The target is an SRPBCC domain-containing protein from Vibrionaceae.

Target sequence: MPIFSSHALLAASMSASAMLGAKSVHTEIIIPSEPENVWQVLTDIERYQEWNPAITLVSGKLEVGNKVTYYFQETESKGANISSEVIEITPSTHLNHKGGIWGVITFDQHYHLESHELGTKFTIHEDYTGVYVNFWDESHTRLQYQKMAGALKVRVLDLYPSE

Starting binder sequence: MSEEEKERALLEKIFKALKAFLQALEDGHPDEEDEALVKQFEPDELERFKRYAEAAGLLAREYGVEAFTDEVIRELIEEMAAQERQ

In silico complex, binder last:
């Protein structure tokens, strides 16, 4: 096994700083259904396993201040249990989770619902900060949220067929 | 507990957290168990860990995560600890 040269170890140690990285992902779509219908599906976290390709519930209830643990499917072959705190629940408008470890990685996840002439503008926006973010590729998470948004649309239209 | 014993205990906590950090770089996302390891740190200990994690990340970017055997991780920790004593 190659061992790093003492020069490489020294150079890395002298160059290191506790710099916070910052990244975000953003996904939005139009769902041709009322915000209230989208909200019912989005907040029924116990049924995510039926339709959500990215996120399923491990434990917890969706109440402000509660810890909720989700299984997040990061890639086709990998996933992780992710603990979060519910920060805000504004019916048919906004759901916010925060989690992680301050300074290493934190995530601040927002779901927004806005009335739109064609139904609902549904947004997933998540901000990340921390040292881990400097070395993390957010594109896999962006793809998973895109898949979730599409699957949410399908589920909503299945449950609330429009006139 | 002596200051030497406290330092040795801290470096062992850092070792475990660094292994988790490097694994998360490969696997894509830190998880609940990783969070628990880092939550054990006091604020000044957390700042130390963050510096060590950045050094590990720089080396992992250049040499690959697979280069980080336990021995290599411990060598990095020893080098970083020596820098802290300046």
């Amino acid at each position: 096994m190659p061992i790093f040269s003492s020069h490489a170890l020294l150079a890395a140690s002298m160059s290191a700083s506790a710099m916070l990285g910052a990244k975000s992902v953003h996904t939005e779509i139009i769902i041709p259904s009322e915000p209230e219908n989208v909200w019912q599906v989005l907040t029924d976290i116990e049924r995510y396993q039926e339709w959500n390709p990215a996120i399923t519930l491990v434990s917890g209830k969706l109440e402000v201040g509660n810890k909720v643990t989700y299984y997040f499917q990061e890639t086709e072959s990998k996933g992780a249990n992710i603990s979060s705190e519910v920060i805000e629940i504004t019916p048919s408008t906004h759901l916010n989770h925060k989690g992680g470890i301050w300074g290493v990685i934190t995530f601040d996840q927002h779901y927004h619902l806005e009335s739109h002439e064609l139904g609902t503008k549904f947004t997933i926006h998540e901000d990340y900060t921390g040292v881990y973010v400097n070395f993390w590729d957010e594109s896999h998470t962006r793809l998973q949220y895109q898949k979730m948004a599409g699957a949410l649309k399908v589920r909503v239209l299945d449950l609330y067929p429009s006139e | 507990m002596s200051e030497e014993e406290k330092e040795r205990a801290l470096l062992e906590k850092i070792f475990k957290a660094l292994k988790a950090f490097l694994q998360a770089l490969e696997d894509g996302h830190p998880d609940e168990e990783d969070e628990a390891l880092v939550k054990q740190f006091e604020p000044d200990e957390l700042e130390r860990f963050k510096r060590y994690a950045e050094a590990a990340g720089l080396l992992a970017r250049e040499y690959g995560v697979e280069a980080f055997t336990d021995e290599v991780i411990r060598e990095l920790i020893e080098e970083m600890a020596a820098q802290e004593r300046q």

Every structure and binding outcome described here is computed rather than measured.

Q: In the starting binder, E32 forms a salt bridge with target K67 and hydrogen bonds with N81 and S83, A53 has no steady contact, and L59 rests against target F4, A8 and A12. What does E32I+A53E+L59F do?

A: The candidate comes out behind in the prediction, with no reliable placement, so the start remains the template. Isoleucine cannot form the salt bridge, which may contribute, but no single mutation can be blamed.

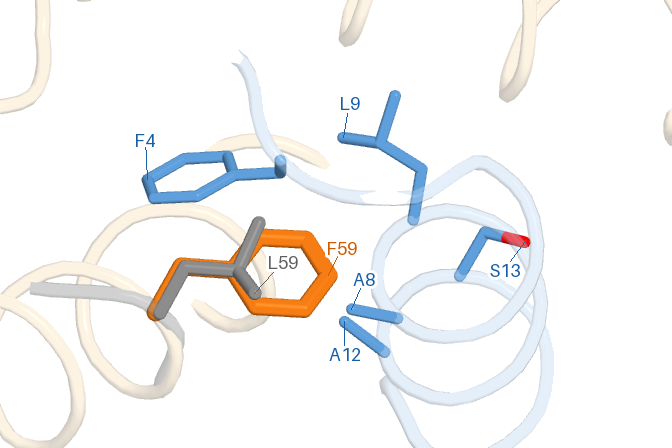
L59F overlaid on the earlier pose near target F4, A8, L9, A12 and S13, with the old side chain gray, the new one orange and target residues blue. Here and below, any dashes link polar atoms that lie close in one sampled model; the text goes by what most predictions agree on, which may be fewer bonds.

Q: D34, in binder helix 2, only grazes target I101. How does D34L fare?

A: Predicted affinity rises sharply, and D34L enters the template. Leucine settles against I101, and binder F21 and V38 gain contact with target V104, although some backbone hydrogen bonds are lost. This hydrophobic patch probably suits leucine better than a charge that prefers water.

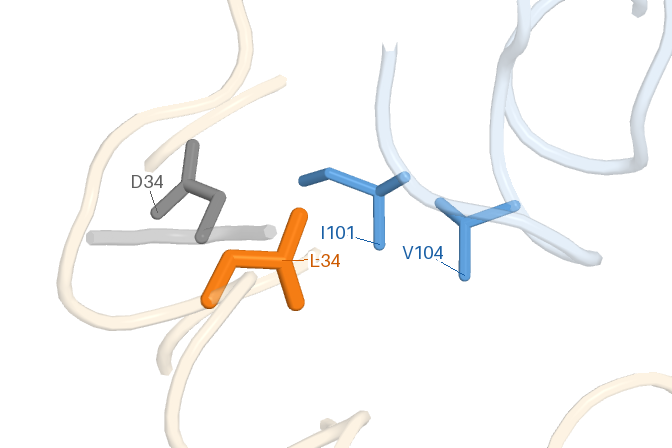
D34L beside target I101 and V104.

Q: Y63, in binder helix 3, lies against target F4. What follows from Y63M?

A: This is a far poorer predicted binder. Methionine still reaches F4, while binder L58 loses target S15. Pairing two aromatic rings may matter, but the contacts do not explain so large a drop.

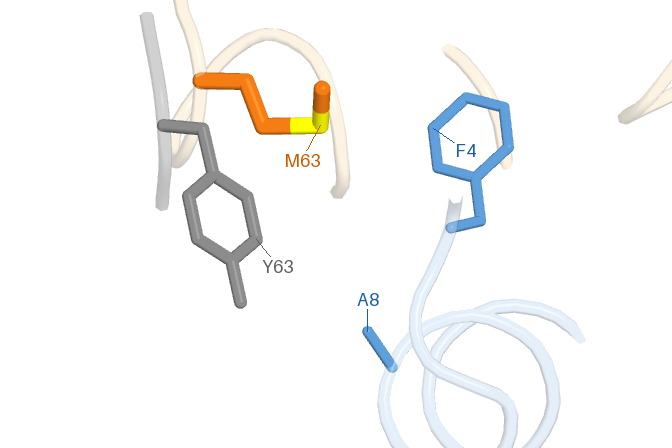
Y63M beside target F4 and A8.

Q: L46, also in helix 3, touches target W102. What is the effect of L46E?

A: The candidate is much less likely to bind, by the model, and has no dependable pose. A carboxylate is probably a poor substitute for leucine against the largely nonpolar tryptophan ring.

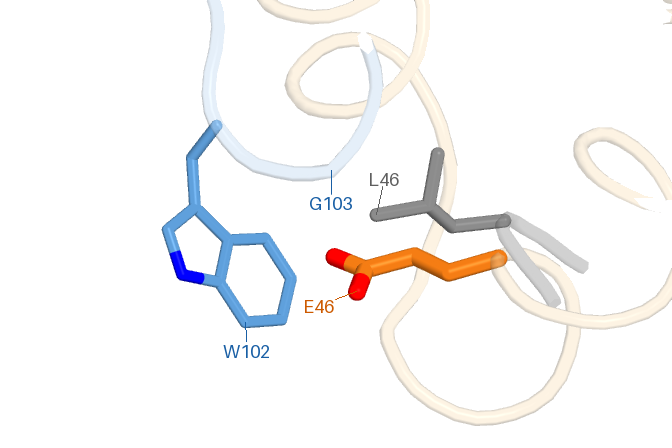
L46E overlaid on the earlier pose near target W102 and G103.

Q: E54, in binder helix 3, contacts target A16, M19, V131 and F135. What happens with E54P?

A: The mutation is predicted to destabilize the complex severely, leaving its arrangement uncertain. Proline lacks the backbone hydrogen needed for helical bonding and may distort this helix.

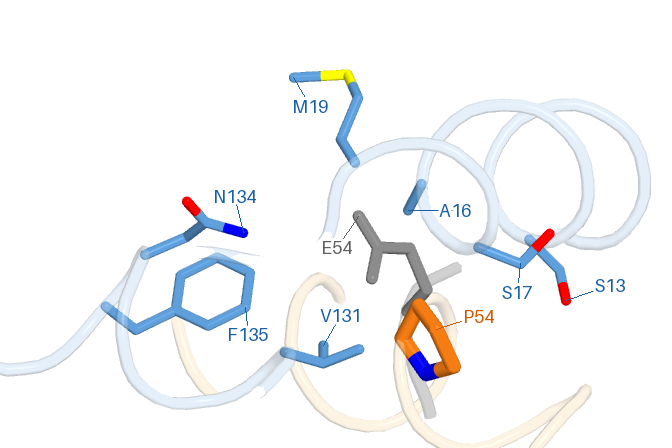
E54P among target S13, A16, S17, M19, V131, N134 and F135.

Q: G57, a turn further along, brushes target F135. How does G57L compare with the template?

A: It falls far behind in the prediction and cannot be placed reliably. Glycine may allow a close approach to F135 that a bulky side chain disturbs.

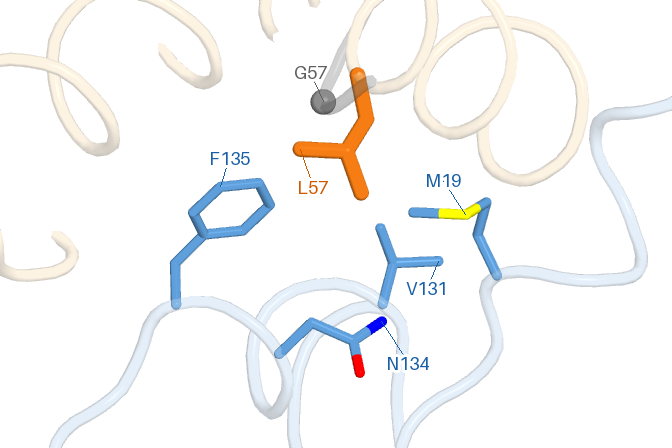
G57L near target M19, V131, N134 and F135.

Q: Binder L34 meets target I101; E54 meets target A16, M19, V131 and F135; and L59 meets target F4, A8 and A12. What about L34Y+E54S+L59E?

A: Predicted affinity falls steeply, and no trustworthy pose emerges. Extra bulk at 34, reduced reach at 54 or charge in the nonpolar surroundings of 59 could each contribute.

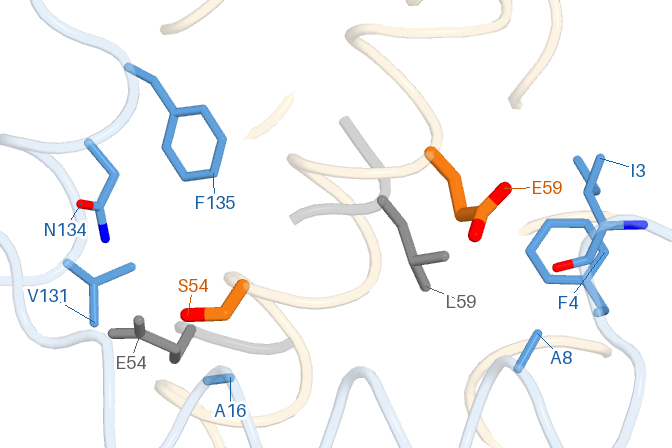
E54S+L59E with target I3, F4, A8, A16, V131, N134 and F135.

Q: K50, in binder helix 3, leans on target G103. What does K50Q change?

A: It is predicted to stabilize the complex and joins D34L in the template. Glutamine keeps the contact and adds a hydrogen bond to the G103 backbone, plausibly anchoring the helix to this target loop.

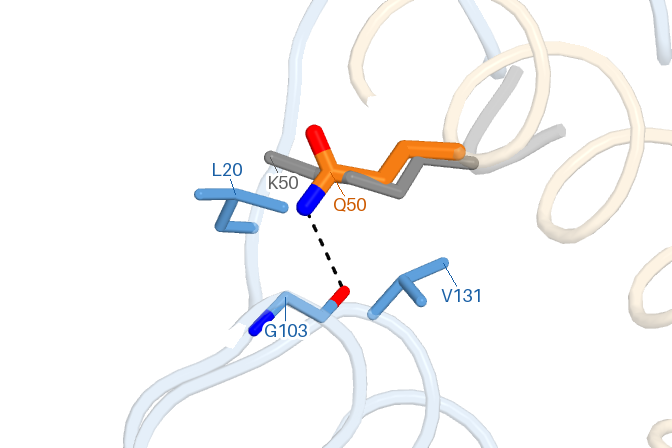
K50Q near target L20, G103 and V131.

Q: Binder Q50 now touches target G103 and hydrogen bonds to its backbone. How does Q50A fare?

A: The candidate is a poorer predicted binder. Alanine only skims target G103 and V131 and loses the hydrogen bond, supporting the idea that glutamine's amide is useful here.

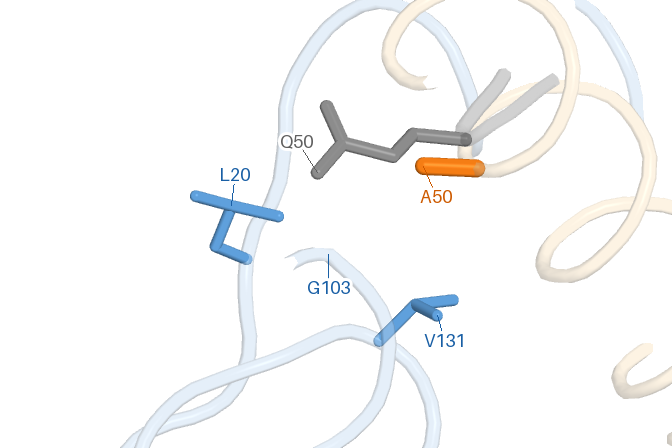
Q50A near target L20, G103 and V131.

Q: L59, in binder helix 3, sits against target F4, A8 and A12. What comes of L59M?

A: Predicted affinity is about the same, and the template keeps leucine. Methionine retains F4 and A12 and trades A8 for target L9, apparently an even exchange of nonpolar contacts.

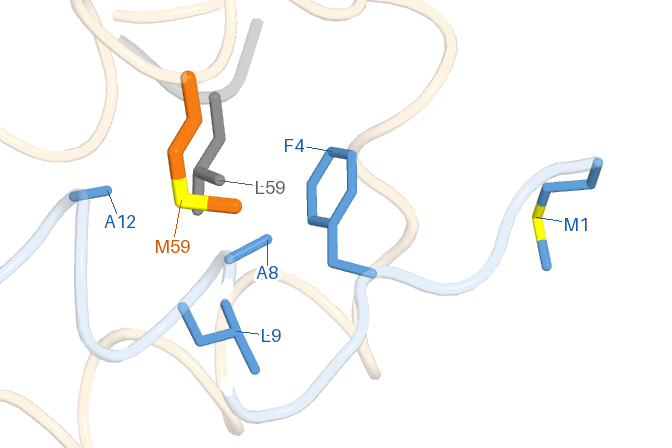
L59M with target M1, F4, A8, L9 and A12.

Q: Binder G57 makes only glancing contact with target F135. What does G57Y do?

A: Binding becomes much less likely, by the model, with no well-defined pose. As with leucine, the likely difficulty is too little room for a large side chain.

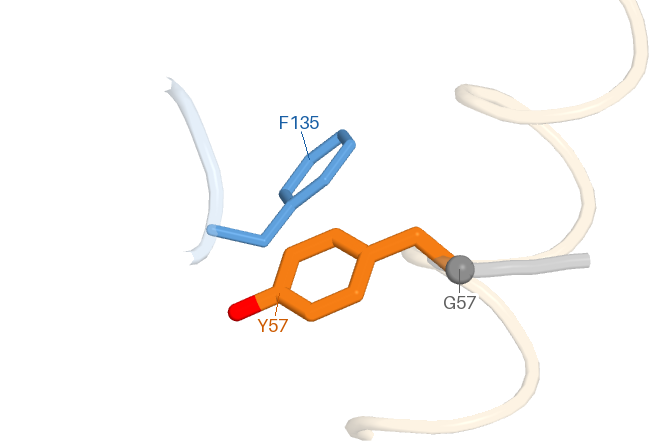
G57Y beside target F135.

Q: In binder helix 1, F21 contacts target V104 and Y132, and the A24 backbone hydrogen bonds to Y132. In helix 4, E75 grazes target P2. How does F21M+A24S+E75Q compare?

A: It comes out far behind in the prediction. M21 keeps Y132 but trades V104 for target F135, S24 adds a hydrogen bond to Y132, and Q75 bonds to the target F4 backbone and touches L9. Binder E54 and L58 lose F135. Lost packing may outweigh the added bonds, though the mutations' effects cannot be separated.

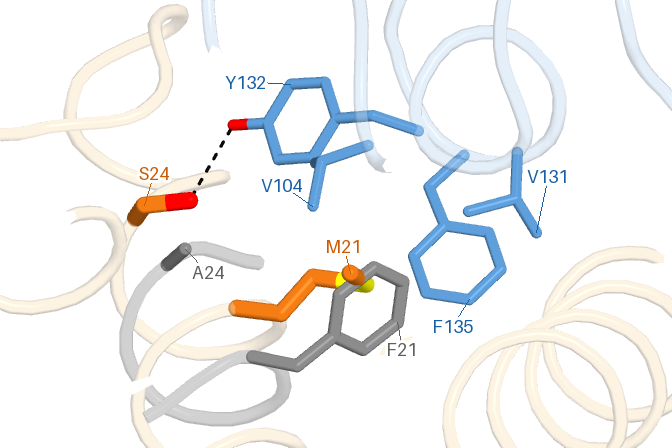
F21M+A24S with target V104, V131, Y132 and F135.

Q: V72, in binder helix 4, touches target F4. What is the effect of V72D?

A: The prediction hardly moves, so valine stays. Aspartate contacts target P2 and F4 and hydrogen bonds to the I3 backbone, while binder A67 loses F4. These gains and losses may cancel.

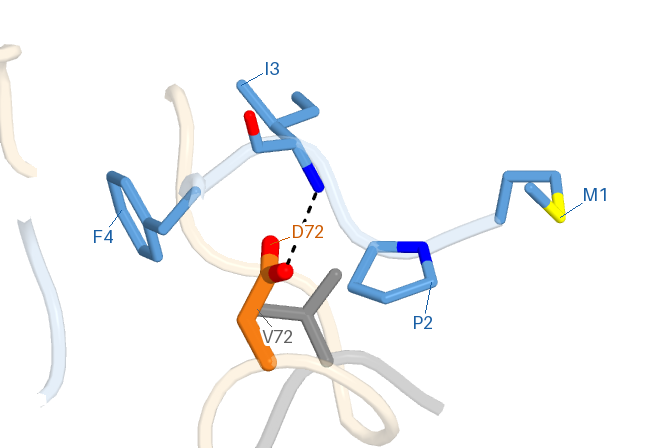
V72D near target M1, P2, I3 and F4.

Q: Binder L46 now lies against target W102 and G103. What follows from L46P?

A: Predicted affinity drops greatly, and the binder's placement is unresolved. Like glutamate, proline may sacrifice leucine's nonpolar fit, and it could also disrupt helix 3.

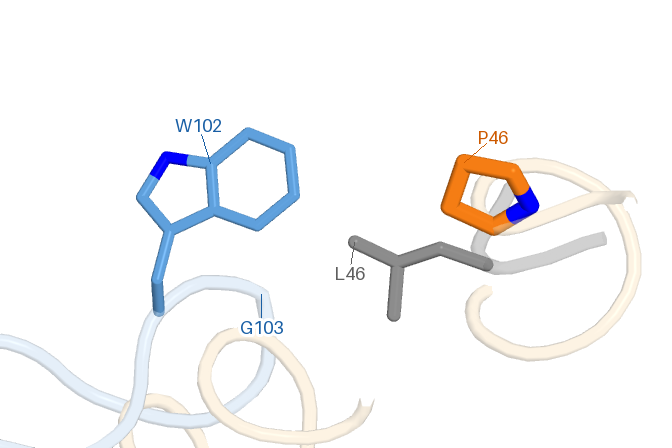
L46P overlaid on the earlier pose near target W102 and G103.

Q: L25, in binder helix 1, nestles against target Y132 and F135. What happens with L25F?

A: The candidate comes out about level in the prediction and is not carried forward. Phenylalanine keeps both partners, suggesting that either hydrophobic side chain can serve this aromatic patch.

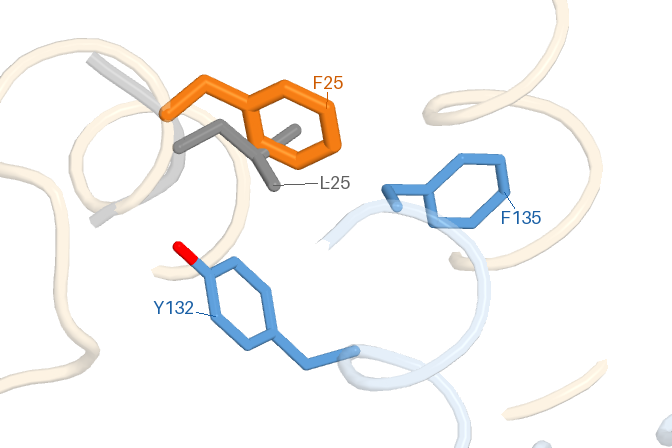
L25F beside target Y132 and F135.

Q: Along binder helix 3, E54 contacts target A16 and F135, G57 brushes F135, and R61 rests on it. How does E54Q+G57I+R61E fare?

A: The combination is predicted to destabilize the complex. Q54 keeps A16 and hydrogen bonds to target N134, I57 touches target V131, N134 and F135, and E61 keeps F135. Binder positions 54 and 58 both lose F135, perhaps displaced by bulk at 57, although that mutation is not tested alone.

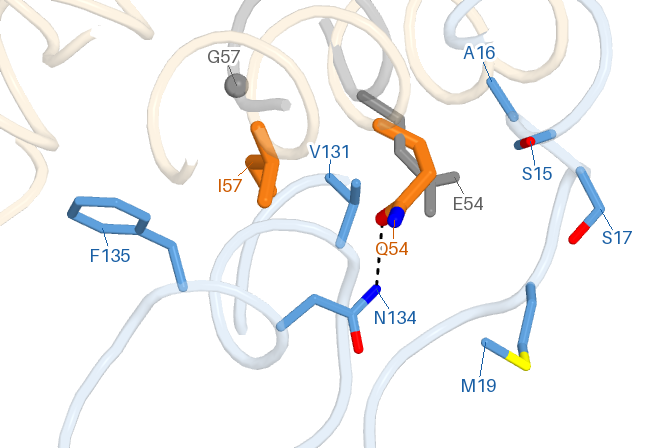
E54Q+G57I among target S15, A16, S17, M19, V131, N134 and F135.

Q: H29, in a binder loop, touches target A80, and its backbone hydrogen bonds to target Y132. What does H29V do?

A: Predicted affinity falls. Valine preserves both interactions and adds target E74, so the contacts offer no clear explanation. A polar side chain may be more comfortable beside that acidic residue.

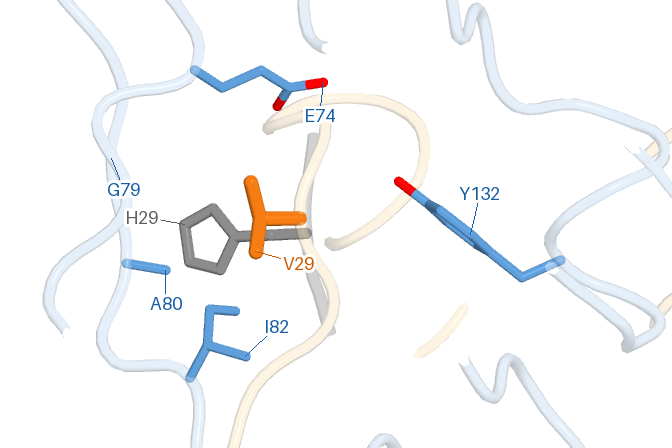
H29V with target E74, G79, A80, I82 and Y132.

Q: Binder H29 meets target A80 and Y132; E54 meets target A16 and F135; and L59 meets target F4, A8 and A12. What comes of H29Q+E54Y+L59V?

A: This is a better predicted binder and becomes the template. The pose shifts. Q29 keeps histidine's partners and adds target E74 and G79; Y54 spreads across target A11, M14, M19, V131, N134 and F135; and V59 touches target F4 and H7. Binder D27 also gains a salt bridge with target K78. Tyrosine's broad ring may suit its mostly nonpolar surroundings, but the credit belongs to the combination.

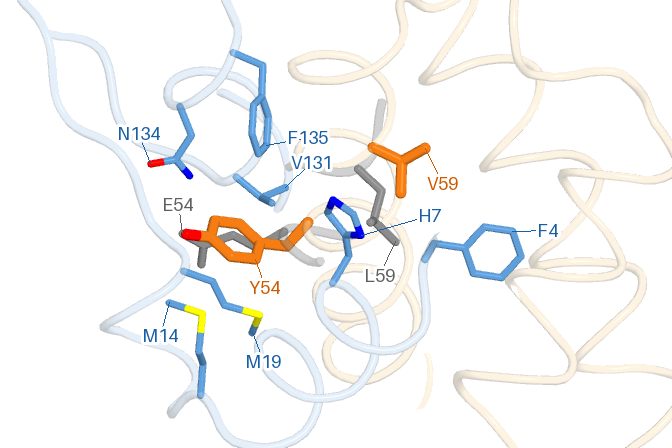
E54Y+L59V with target F4, H7, M14, M19, V131, N134 and F135.

The best design of the series carries H29Q+D34L+K50Q+E54Y+L59V and comes out far ahead of the start in the prediction, with a confidently modelled interface.

Its sequence: MSEEEKERALLEKIFKALKAFLQALEDGQPDEELEALVKQFEPDELERFQRYAYAAGLVAREYGVEAFTDEVIRELIEEMAAQERQ

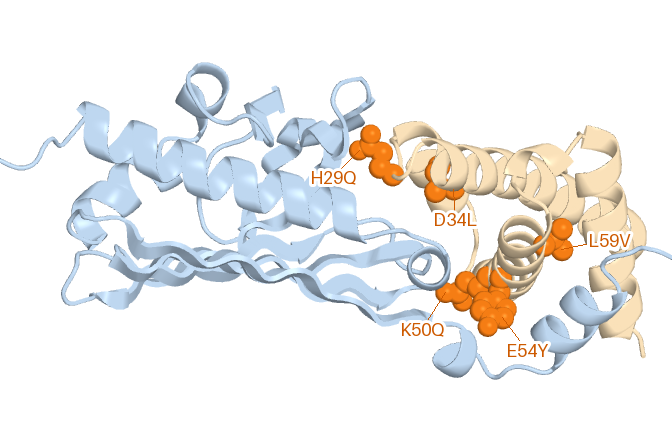
The whole final complex, with the target pale blue, the binder pale orange and side chains that differ from the start as orange spheres.

Against this target, the predictions favor nonpolar cover for the loop around I101 and W102, supplied by binder L34 and L46, with glutamine at 50 to hydrogen bond to the target G103 backbone. Target Y132 and F135 are met by hydrophobic side chains: binder F21 lies against Y132, and either leucine or phenylalanine at 25 reaches both. Polar Q29, aromatic Y54 and compact, nonpolar V59 are favored as a set. Tyrosine is preferred to methionine at binder position 63, at least before the pose shifts, whereas position 72 tolerates aspartate.

The predictions disfavor acidic side chains at binder positions 34 and 46, proline at 46 or 54 in helix 3, bulk in place of G57, alanine at 50 and valine at 29. They also give no reason to chase extra contacts for their own sake, since several candidates add them without improving predicted binding.